# Antibody Fv variants against phosphopantetheine adenylyltransferase

Target, phosphopantetheine adenylyltransferase from Acidovorax ebreus: MAHVLAVYPGTFDPITLGHEDLVRRAARLFDRVIVAVAIAHHKKTLFSLDERMEMARQALADCPQVQVESFEGLVTEFTAARGGTAMVRGLRSGTDFDYEFQLAGMNRALVPGVETVFLTPASQYQFISSTLVREIGTLGGDVAQFVSPGVHERLLHKLGRTAAA

Starting antibody Fv: VH: EVQLVQSGAEVKKPGESLKISCKGSGYDFTRYLIGWVRQMPGKGLEWMGDILPSASFITYSEKFKVQVTISADKSISTAYLQWSSLKASDTAMYYCARTPPPKFRTDTEYDEYWGQGTLVTVSS VL: DIVMTQTPLSLSVTPGQPASISCRSSQSLEDMYEITNLHWYLQKPGQSPQLLIYKVSNRASGVPDRFSGSGSGTDFTLKISRVEAEDVGVYYCSQHSGYPITFGQGTKVEIK

Backbone model:
Amino acid sequence: MAHVLAVYPGTFDPITLGHEDLVRRAARLFDRVIVAVAIAHHKKTLFSLDERMEMARQALADCPQVQVESFEGLVTEFTAARGGTAMVRGLRSGTDFDYEFQLAGMNRALVPGVETVFLTPASQYQFISSTLVREIGTLGGDVAQFVSPGVHERLLHKLGRTAAA
Amino acid sequence: EVQLVQSGAEVKKPGESLKISCKGSGYDFTRYLIGWVRQMPGKGLEWMGDILPSASFITYSEKFKVQVTISADKSISTAYLQWSSLKASDTAMYYCARTPPPKFRTDTEYDEYWGQGTLVTVSS
Amino acid sequence: DIVMTQTPLSLSVTPGQPASISCRSSQSLEDMYEITNLHWYLQKPGQSPQLLIYKVSNRASGVPDRFSGSGSGTDFTLKISRVEAEDVGVYYCSQHSGYPITFGQGTKVEIK
Repeated sequence: MAHVLAVYPGTFDPITLGHEDLVRRAARLFDRVIVAVAIAHHKKTLFSLDERMEMARQALADCPQVQVESFEGLVTEFTAARGGTAMVRGLRSGTDFDYEFQLAGMNRALVPGVETVFLTPASQYQFISSTLVREIGTLGGDVAQFVSPGVHERLLHKLGRTAAA
Repeated sequence: EVQLVQSGAEVKKPGESLKISCKGSGYDFTRYLIGWVRQMPGKGLEWMGDILPSASFITYSEKFKVQVTISADKSISTAYLQWSSLKASDTAMYYCARTPPPKFRTDTEYDEYWGQGTLVTVSS
Repeated sequence: DIVMTQTPLSLSVTPGQPASISCRSSQSLEDMYEITNLHWYLQKPGQSPQLLIYKVSNRASGVPDRFSGSGSGTDFTLKISRVEAEDVGVYYCSQHSGYPITFGQGTKVEIK
């Protein structure tokens, strides 16, 4: 039986409902999905690598096809090293398509055995990003609608806020 | 040691063809982008396009895509910028630069190396 | 195309004093991996451009710690805590988050 393994890469600082939506959509198409959490050596993150991985595991615990791993280096090489043949990317808008199309071509040239698959989020998640969540949260805004309840609790704790507010 | 060595200065007349080169050494030439950047006298930097040599995957700035041809020869680790018919307005310094492929190296050190530049002078 | 706007375009600084250069993009530079590919370059007189700061705030190898970068989204800043004579040149910001790659107009830094 052929088993297709897909990789969904990102920083996930933190994982959002938009990310979860795309992972769940990928899990309907592929036999296994690795959520590949970037170690992010060259980017300051709000959450540590271990925190980001734990939040992702908790958020997707109900999806047996999903596993969470860390990675560094070239995403397509990570994918090939696990025997994966698909790399899942989300499209935020039509204005990103031309850029993403060119990147898919570069990735195929670099690692021919790995294809790029684009998925679009459900409309209610289209504008959610981790950066938006962090910025609104840091300014004292309500971000409960953008993240799972467990992630929300960790975010408030990291920012020194309480859930009762 | 990563080095990009460009071909020497050129003095040309309008209408002549020209091909300038950028030879990379000290790394796997096929795994990195080579970009071309123009700097007109007294002006800023303009990205012209780049090439990923492993697949001859070329991206041009819209401004330059009908004016120049970008190519590479993997067997000698050399990228090229080429004009079929030079104009006086092509007088500029031309740099090549090596960059890692974008965003798929999010957790690796970003490094970028520039050639020494090739001055192209086009005058009657 | 993503437009990169630098201010000021020229800066004259007394040695030992701080300097600050602003760079604004016409749209967010954050990619889908939430990485911001905003870089700063210094072109010293008669030389090729050289990478100074990459991905907003990371100093390139050999760059003194008096240089720092900050910002997010569309607004970015390069700071020099104490300007030295060797810092003279033209500073450029550049974005690598979308094609075509684009540069700011440049900021010429001179010593008074």

The target site includes a largely hydrophobic helical face from Tyr99 to Leu110, a stretch from Phe71 to Val75 with accessible backbone, and a polar region around His42, Lys43, Arg89 and Thr131. Antibody residues are marked heavy or light, and numbering runs sequentially along each chain.

All structures and outcomes here are computed predictions, not experimental measurements. Each candidate is built on and compared with the baseline, the best design so far, and its substitutions carry forward only if it becomes the new baseline.

## Heavy-chain loops and CDR-L3

The first candidate is heavy Leu52→Glu + heavy Thr108→Asn. The leucine, in CDR-H2, rests against target Met106 and Leu110, while the threonine's backbone, in CDR-H3, hydrogen-bonds to target His42. Predicted affinity falls, and no reliable bound arrangement emerges. Burying a carboxylate against hydrophobic side chains is a plausible cost, though neither substitution is tested alone.

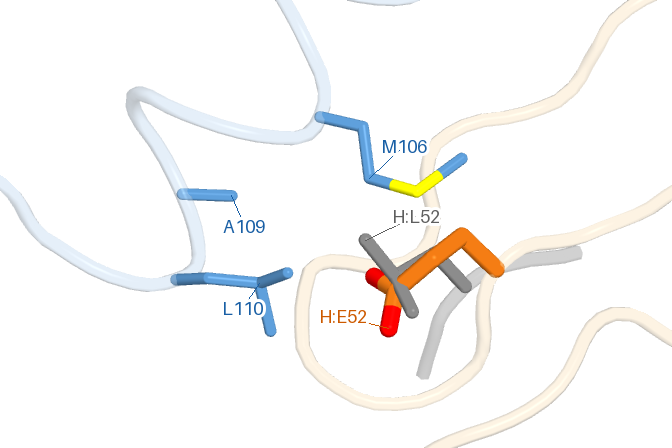
Heavy Leu52→Glu beside target Met106, Ala109 and Leu110, with the old side chain gray, the new one orange and target residues blue. Throughout, dashed lines are the polar contacts of just the one model drawn; the discussion ignores those that don't recur across predictions.

Next comes heavy Asp107→Met + light Tyr99→Asn. The aspartate bonds to the backbone of target Gly73 but lies against the like-charged Glu72; the CDR-L3 tyrosine contacts the target's own Tyr99. The pair underperforms in silico. Its placement is too uncertain to read, but losing a hydrogen bond and an aromatic contact may outweigh any relief of repulsion.

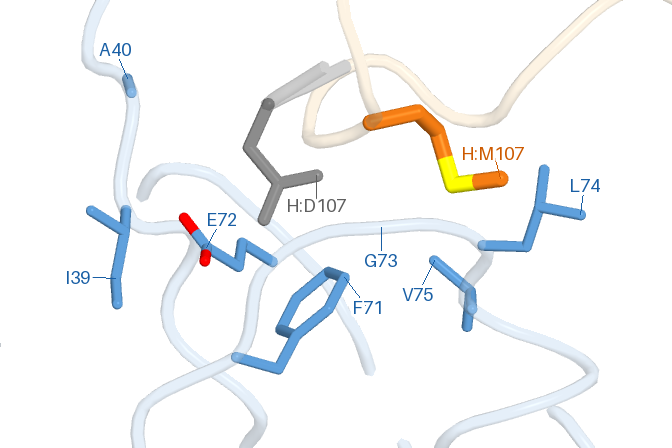
Heavy Asp107→Met with target Ile39, Ala40 and Phe71 through Val75.

Heavy Thr106→Ser removes a methyl group from a CDR-H3 residue that grazes target Ala38 and Phe71. Predicted binding is essentially unchanged. Serine settles against both residues and target Glu72, and bonds to the Gly73 backbone, but these added contacts bring no clear benefit.

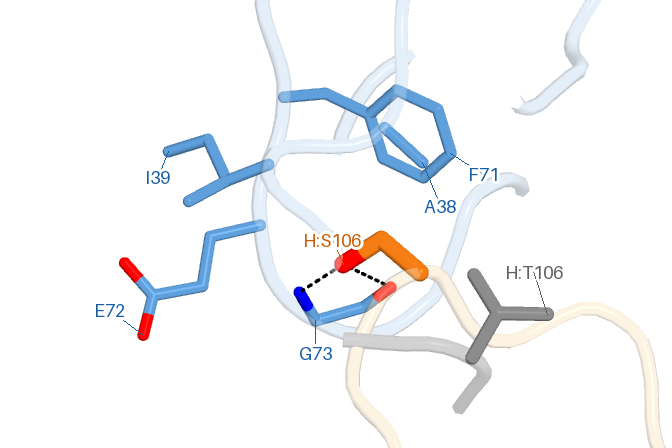
Heavy Thr106→Ser near target Ala38, Phe71, Glu72 and Gly73.

## CDR-L1 and the polar region

Light Ile35→Glu replaces a hydrophobic residue that only brushes target Lys43. Predicted affinity rises, and this candidate becomes the baseline. Glutamate forms a salt bridge with target Lys43 and both touches and hydrogen-bonds to His42, so charge complementarity probably explains the gain. Contacts also shift elsewhere: light Met32 reaches target Glu100, while heavy Phe104 loses its packing against target Met87, Leu103 and Asn107.

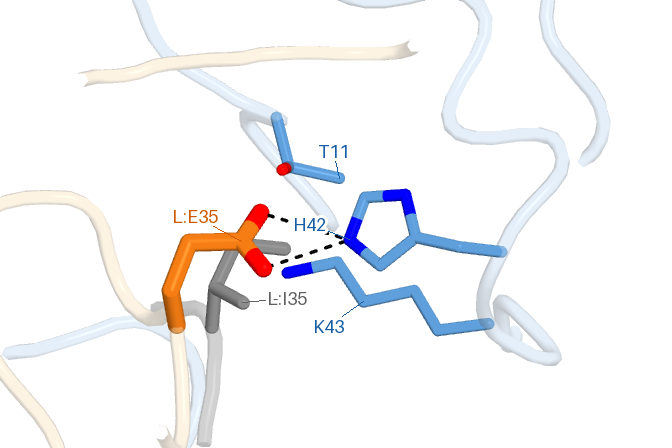
Light Ile35→Glu with target Thr11, His42 and Lys43.

In light Asp31→Asn + light Glu34→Asp, the first residue hardly reaches target Arg92, while the second bonds to target Lys43 and to both the backbone and side chain of Ser130. The predicted effect is negative. Light Asn31 stays peripheral, and light Asp34 trades the bonds to target Ser130 for bonds to Thr131 and a salt bridge with Arg134. Light Glu35 also loses its bond to target His42, suggesting a loop rearrangement that costs more than it gains.

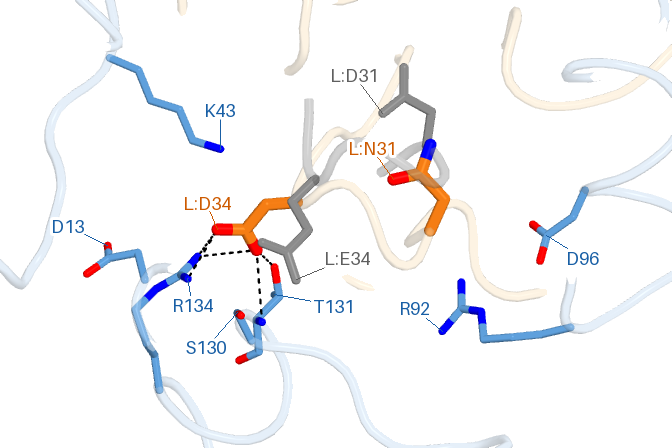
Light Asp31→Asn + light Glu34→Asp among target Lys43, Arg92, Ser130, Thr131 and Arg134.

Light Met32→Thr + light Tyr33→Gly alters adjacent residues. Methionine lies against target Arg89, Gly90, Leu91 and Glu100; tyrosine contacts target Pro9 and Arg89 and hydrogen-bonds to the latter. Predicted binding is reduced. Threonine merely skims target Arg92, glycine makes backbone bonds to target Thr11, and light Glu30, Glu34 and Glu35 each lose a hydrogen bond. Lost packing and a more flexible loop are likely contributors.

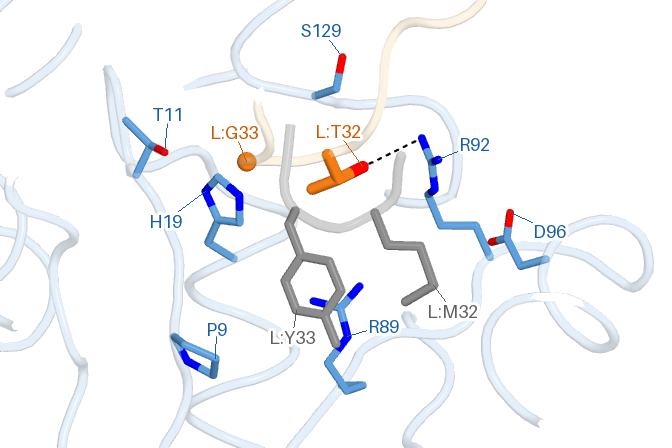
Light Met32→Thr + light Tyr33→Gly near target Pro9, Thr11, Arg89 and Arg92.

Heavy Arg31→Ser + light Glu30→Leu changes a CDR-H1 arginine salt-bridged to target Glu77 and a glutamate bonded to target Thr131. Predicted affinity is much lower, and the complex cannot be modelled with confidence. Neither replacement can reproduce the original interaction, so either loss, or both, may be responsible.

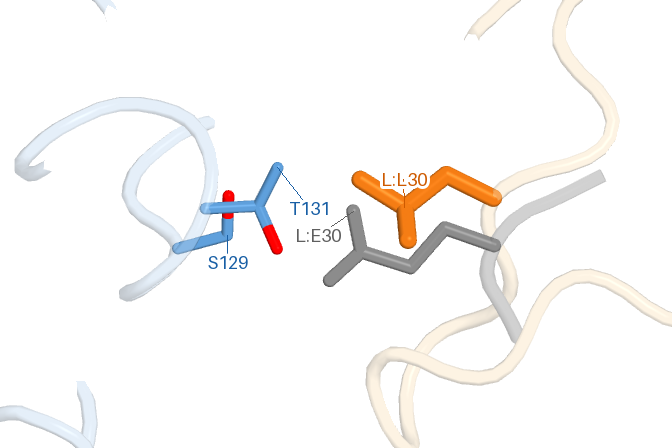
Light Glu30→Leu beside target Ser129 and Thr131.

## The CDR-H3 tip and CDR-L3

Heavy Phe104→Leu + heavy Asp107→Asn involves residues only loosely engaged in this baseline, the first near target Gly73 and Leu74, the second near target His42 and Gly73. This candidate underperforms in silico. Both replacements remain in faint contact, and heavy Pro102 gains packing against target Tyr99. The contacts do not explain the decline.

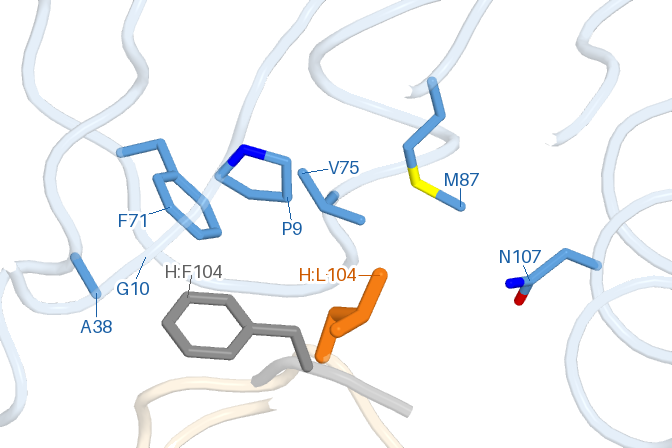
Heavy Phe104→Leu with target Ala38, Phe71, Val75, Met87 and Asn107.

Heavy Phe104→Val changes the same loosely held ring on its own. Predicted affinity stays about level. Valine rests against target Leu74, suggesting that a smaller hydrophobic residue suffices in this setting.

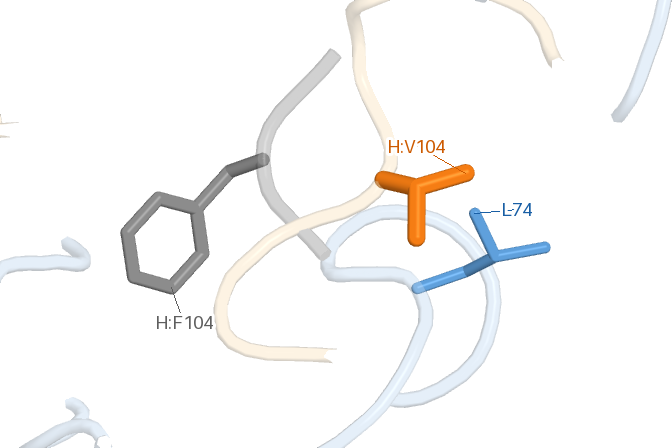
Heavy Phe104→Val beside target Leu74, with the old binder overlaid on the new pose.

Heavy Thr106→Ala + light Tyr99→Trp shrinks one residue and enlarges another. The threonine contacts target Ala38 and Phe71 and bonds to the Gly73 backbone; the tyrosine lies across target Tyr99, Gln102 and Met106. The predicted effect is roughly neutral. Alanine keeps the packing, adds target Glu72 and bonds to Gly73 through its own backbone, which may make a hydroxyl unnecessary. Tryptophan retains only the contact with target Tyr99.

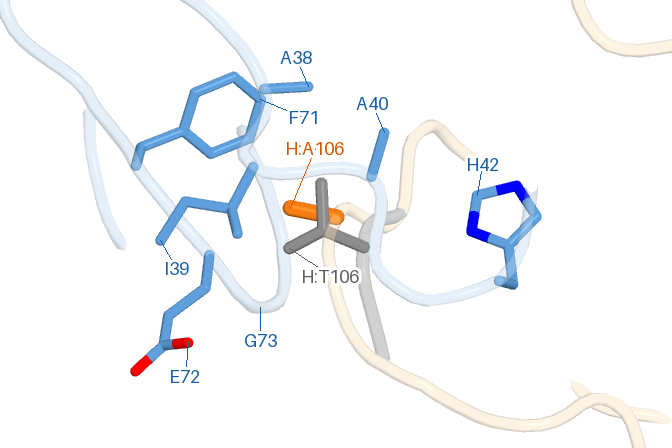
Heavy Thr106→Ala near target Ala38, Phe71, Glu72 and Gly73.

Heavy Thr106→Ser returns on the current baseline, where threonine already engages target Ala38, Phe71 and Gly73. Predicted binding is about the same. Serine adds contact with target Glu72 and further bonds to the target backbone. These may be offset elsewhere, as light Met32 leaves target Arg89 and light His96 loses a backbone bond to target Tyr99.

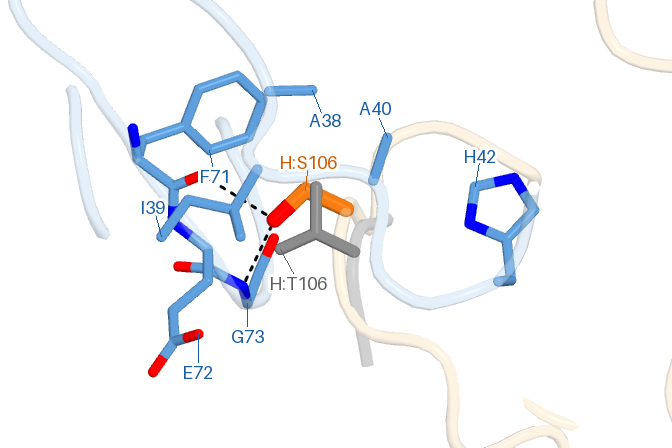
Heavy Thr106→Ser with target Ala38 through Ala40 and Phe71 through Gly73.

## Around target Leu110 and Arg89

Heavy Ser54→Lys + light Met32→Ser spans both chains. The CDR-H2 serine sits at the fringe of target Ala109 and Leu110, and the methionine covers target Arg89 through Leu91 and Glu100. The pair outperforms the baseline in silico and replaces it. Heavy Lys54 lies along target Leu110 and bonds to its backbone, while light Ser32 bonds to target Glu100. Lysine's long stem and amine plausibly suit a helix end, and a hydroxyl suits charged surroundings, but their contributions cannot be separated.

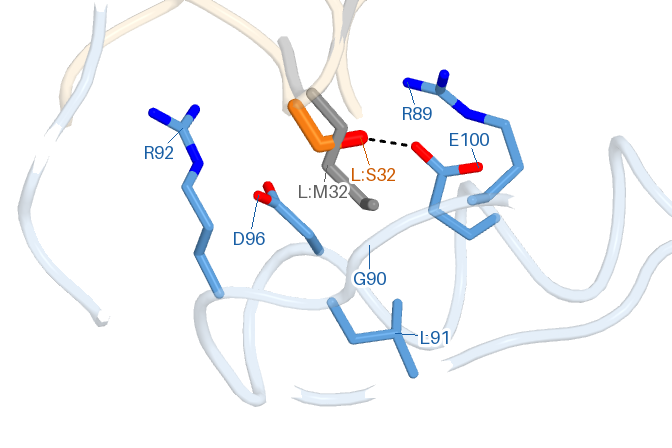
Light Met32→Ser among target Arg89, Gly90, Leu91 and Glu100.

In heavy Lys103→Tyr + heavy Thr106→Ser, the lysine starts against target Leu103 and the threonine bonds to the target Gly73 backbone. Predicted binding is improved, and both substitutions join the baseline. Tyrosine contacts target Leu74 and Leu110; serine touches target Glu72 and bonds to the Ala40 and Gly73 backbones. Heavy Phe104 also gains a backbone bond to target Val75, and light Glu34 gains bonds to target Thr131. Serine's earlier neutrality hints that the tyrosine's fit against the leucines matters, but neither substitution is isolated on this baseline.

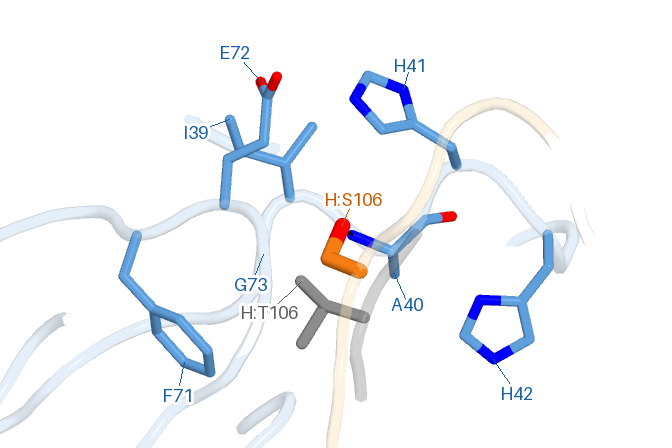
Heavy Thr106→Ser beside target Ala40, His42, Glu72 and Gly73.

Light Tyr33→Pro replaces the ring that rests on target Pro9 and Arg89 and bonds to the arginine. Predicted affinity falls sharply. Proline scarcely reaches target Arg89, light Ser32 loses its bonds to target Arg89 and Glu100, and light Glu34 loses one to the target Thr131 backbone. Proline probably both removes an anchor and distorts the loop.

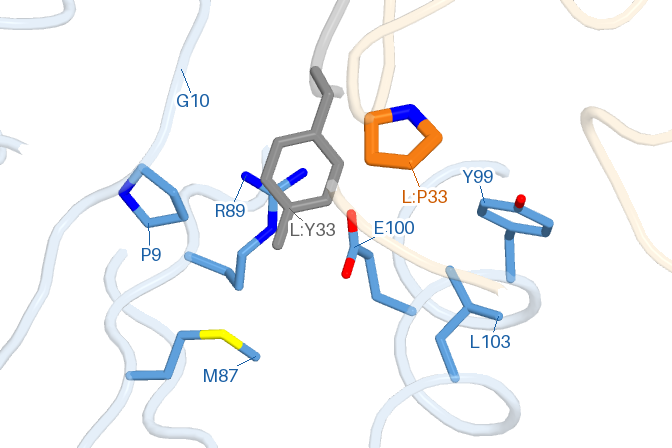
Light Tyr33→Pro with target Pro9, Met87, Arg89 and Glu100.

Heavy Tyr103→Gln + heavy Thr108→Val changes the tyrosine against target Leu74 and Leu110 and a threonine against target His41. Predicted affinity holds roughly steady. Glutamine keeps both leucine contacts and bonds to target Thr76, suggesting that a ring is not essential. Valine makes no lasting contact, and heavy Arg31 exchanges its salt bridge with target Glu77 for contact with Leu110.

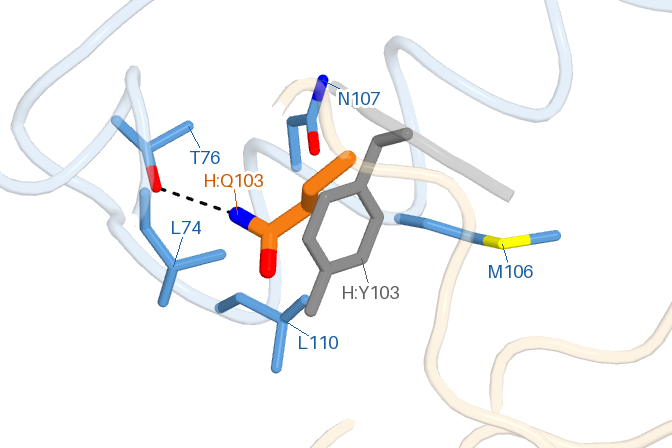
Heavy Tyr103→Gln near target Leu74, Thr76 and Leu110.

## The whole interface

The best design carries heavy Ser54→Lys + heavy Lys103→Tyr + heavy Thr106→Ser + light Met32→Ser + light Ile35→Glu. Its predicted affinity is far higher than that of the start, and its interface is modelled with moderate confidence.

Its sequence: VH: EVQLVQSGAEVKKPGESLKISCKGSGYDFTRYLIGWVRQMPGKGLEWMGDILPKASFITYSEKFKVQVTISADKSISTAYLQWSSLKASDTAMYYCARTPPPYFRSDTEYDEYWGQGTLVTVSS VL: DIVMTQTPLSLSVTPGQPASISCRSSQSLEDSYEETNLHWYLQKPGQSPQLLIYKVSNRASGVPDRFSGSGSGTDFTLKISRVEAEDVGVYYCSQHSGYPITFGQGTKVEIK

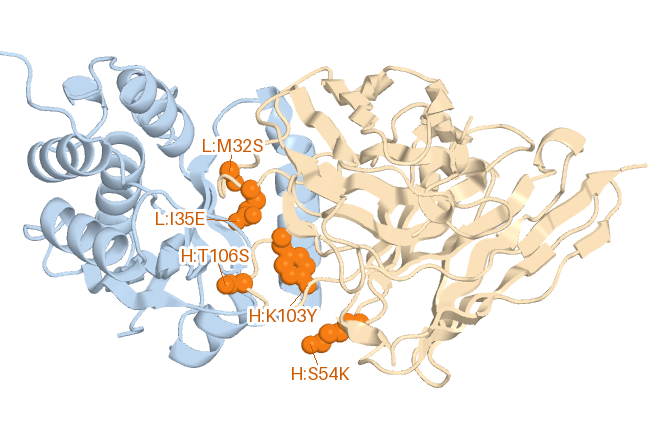
The final complex, with the target pale blue, the binder pale orange and side chains that differ from the start as orange spheres.

In the polar region, the predictions most clearly favor glutamate at light 35, facing target His42 and Lys43, and tyrosine at light 33, against target Pro9 and Arg89. Paired substitutions give less direct support for serine at light 32, glutamates at light 30 and 34, and, elsewhere on the site, arginine at heavy 31.

Along the helical face, they favor a hydrophobic residue at heavy 52, lysine at heavy 54, an aromatic ring at light 99, and tyrosine or glutamine at heavy 103, all on paired evidence. Heavy Leu33 and Phe57 also cover target Met106 but are untested. Heavy 106 accepts small residues that bond to the target Gly73 backbone, and heavy 104 tolerates valine where it is loosely engaged.

The predictions disfavor proline at light 33 above all among single substitutions. They also disfavor combinations that strip away that ring, shorten light Glu34, place an acid against target Met106 and Leu110, or remove the polar contacts of heavy Arg31 and light Glu30 together.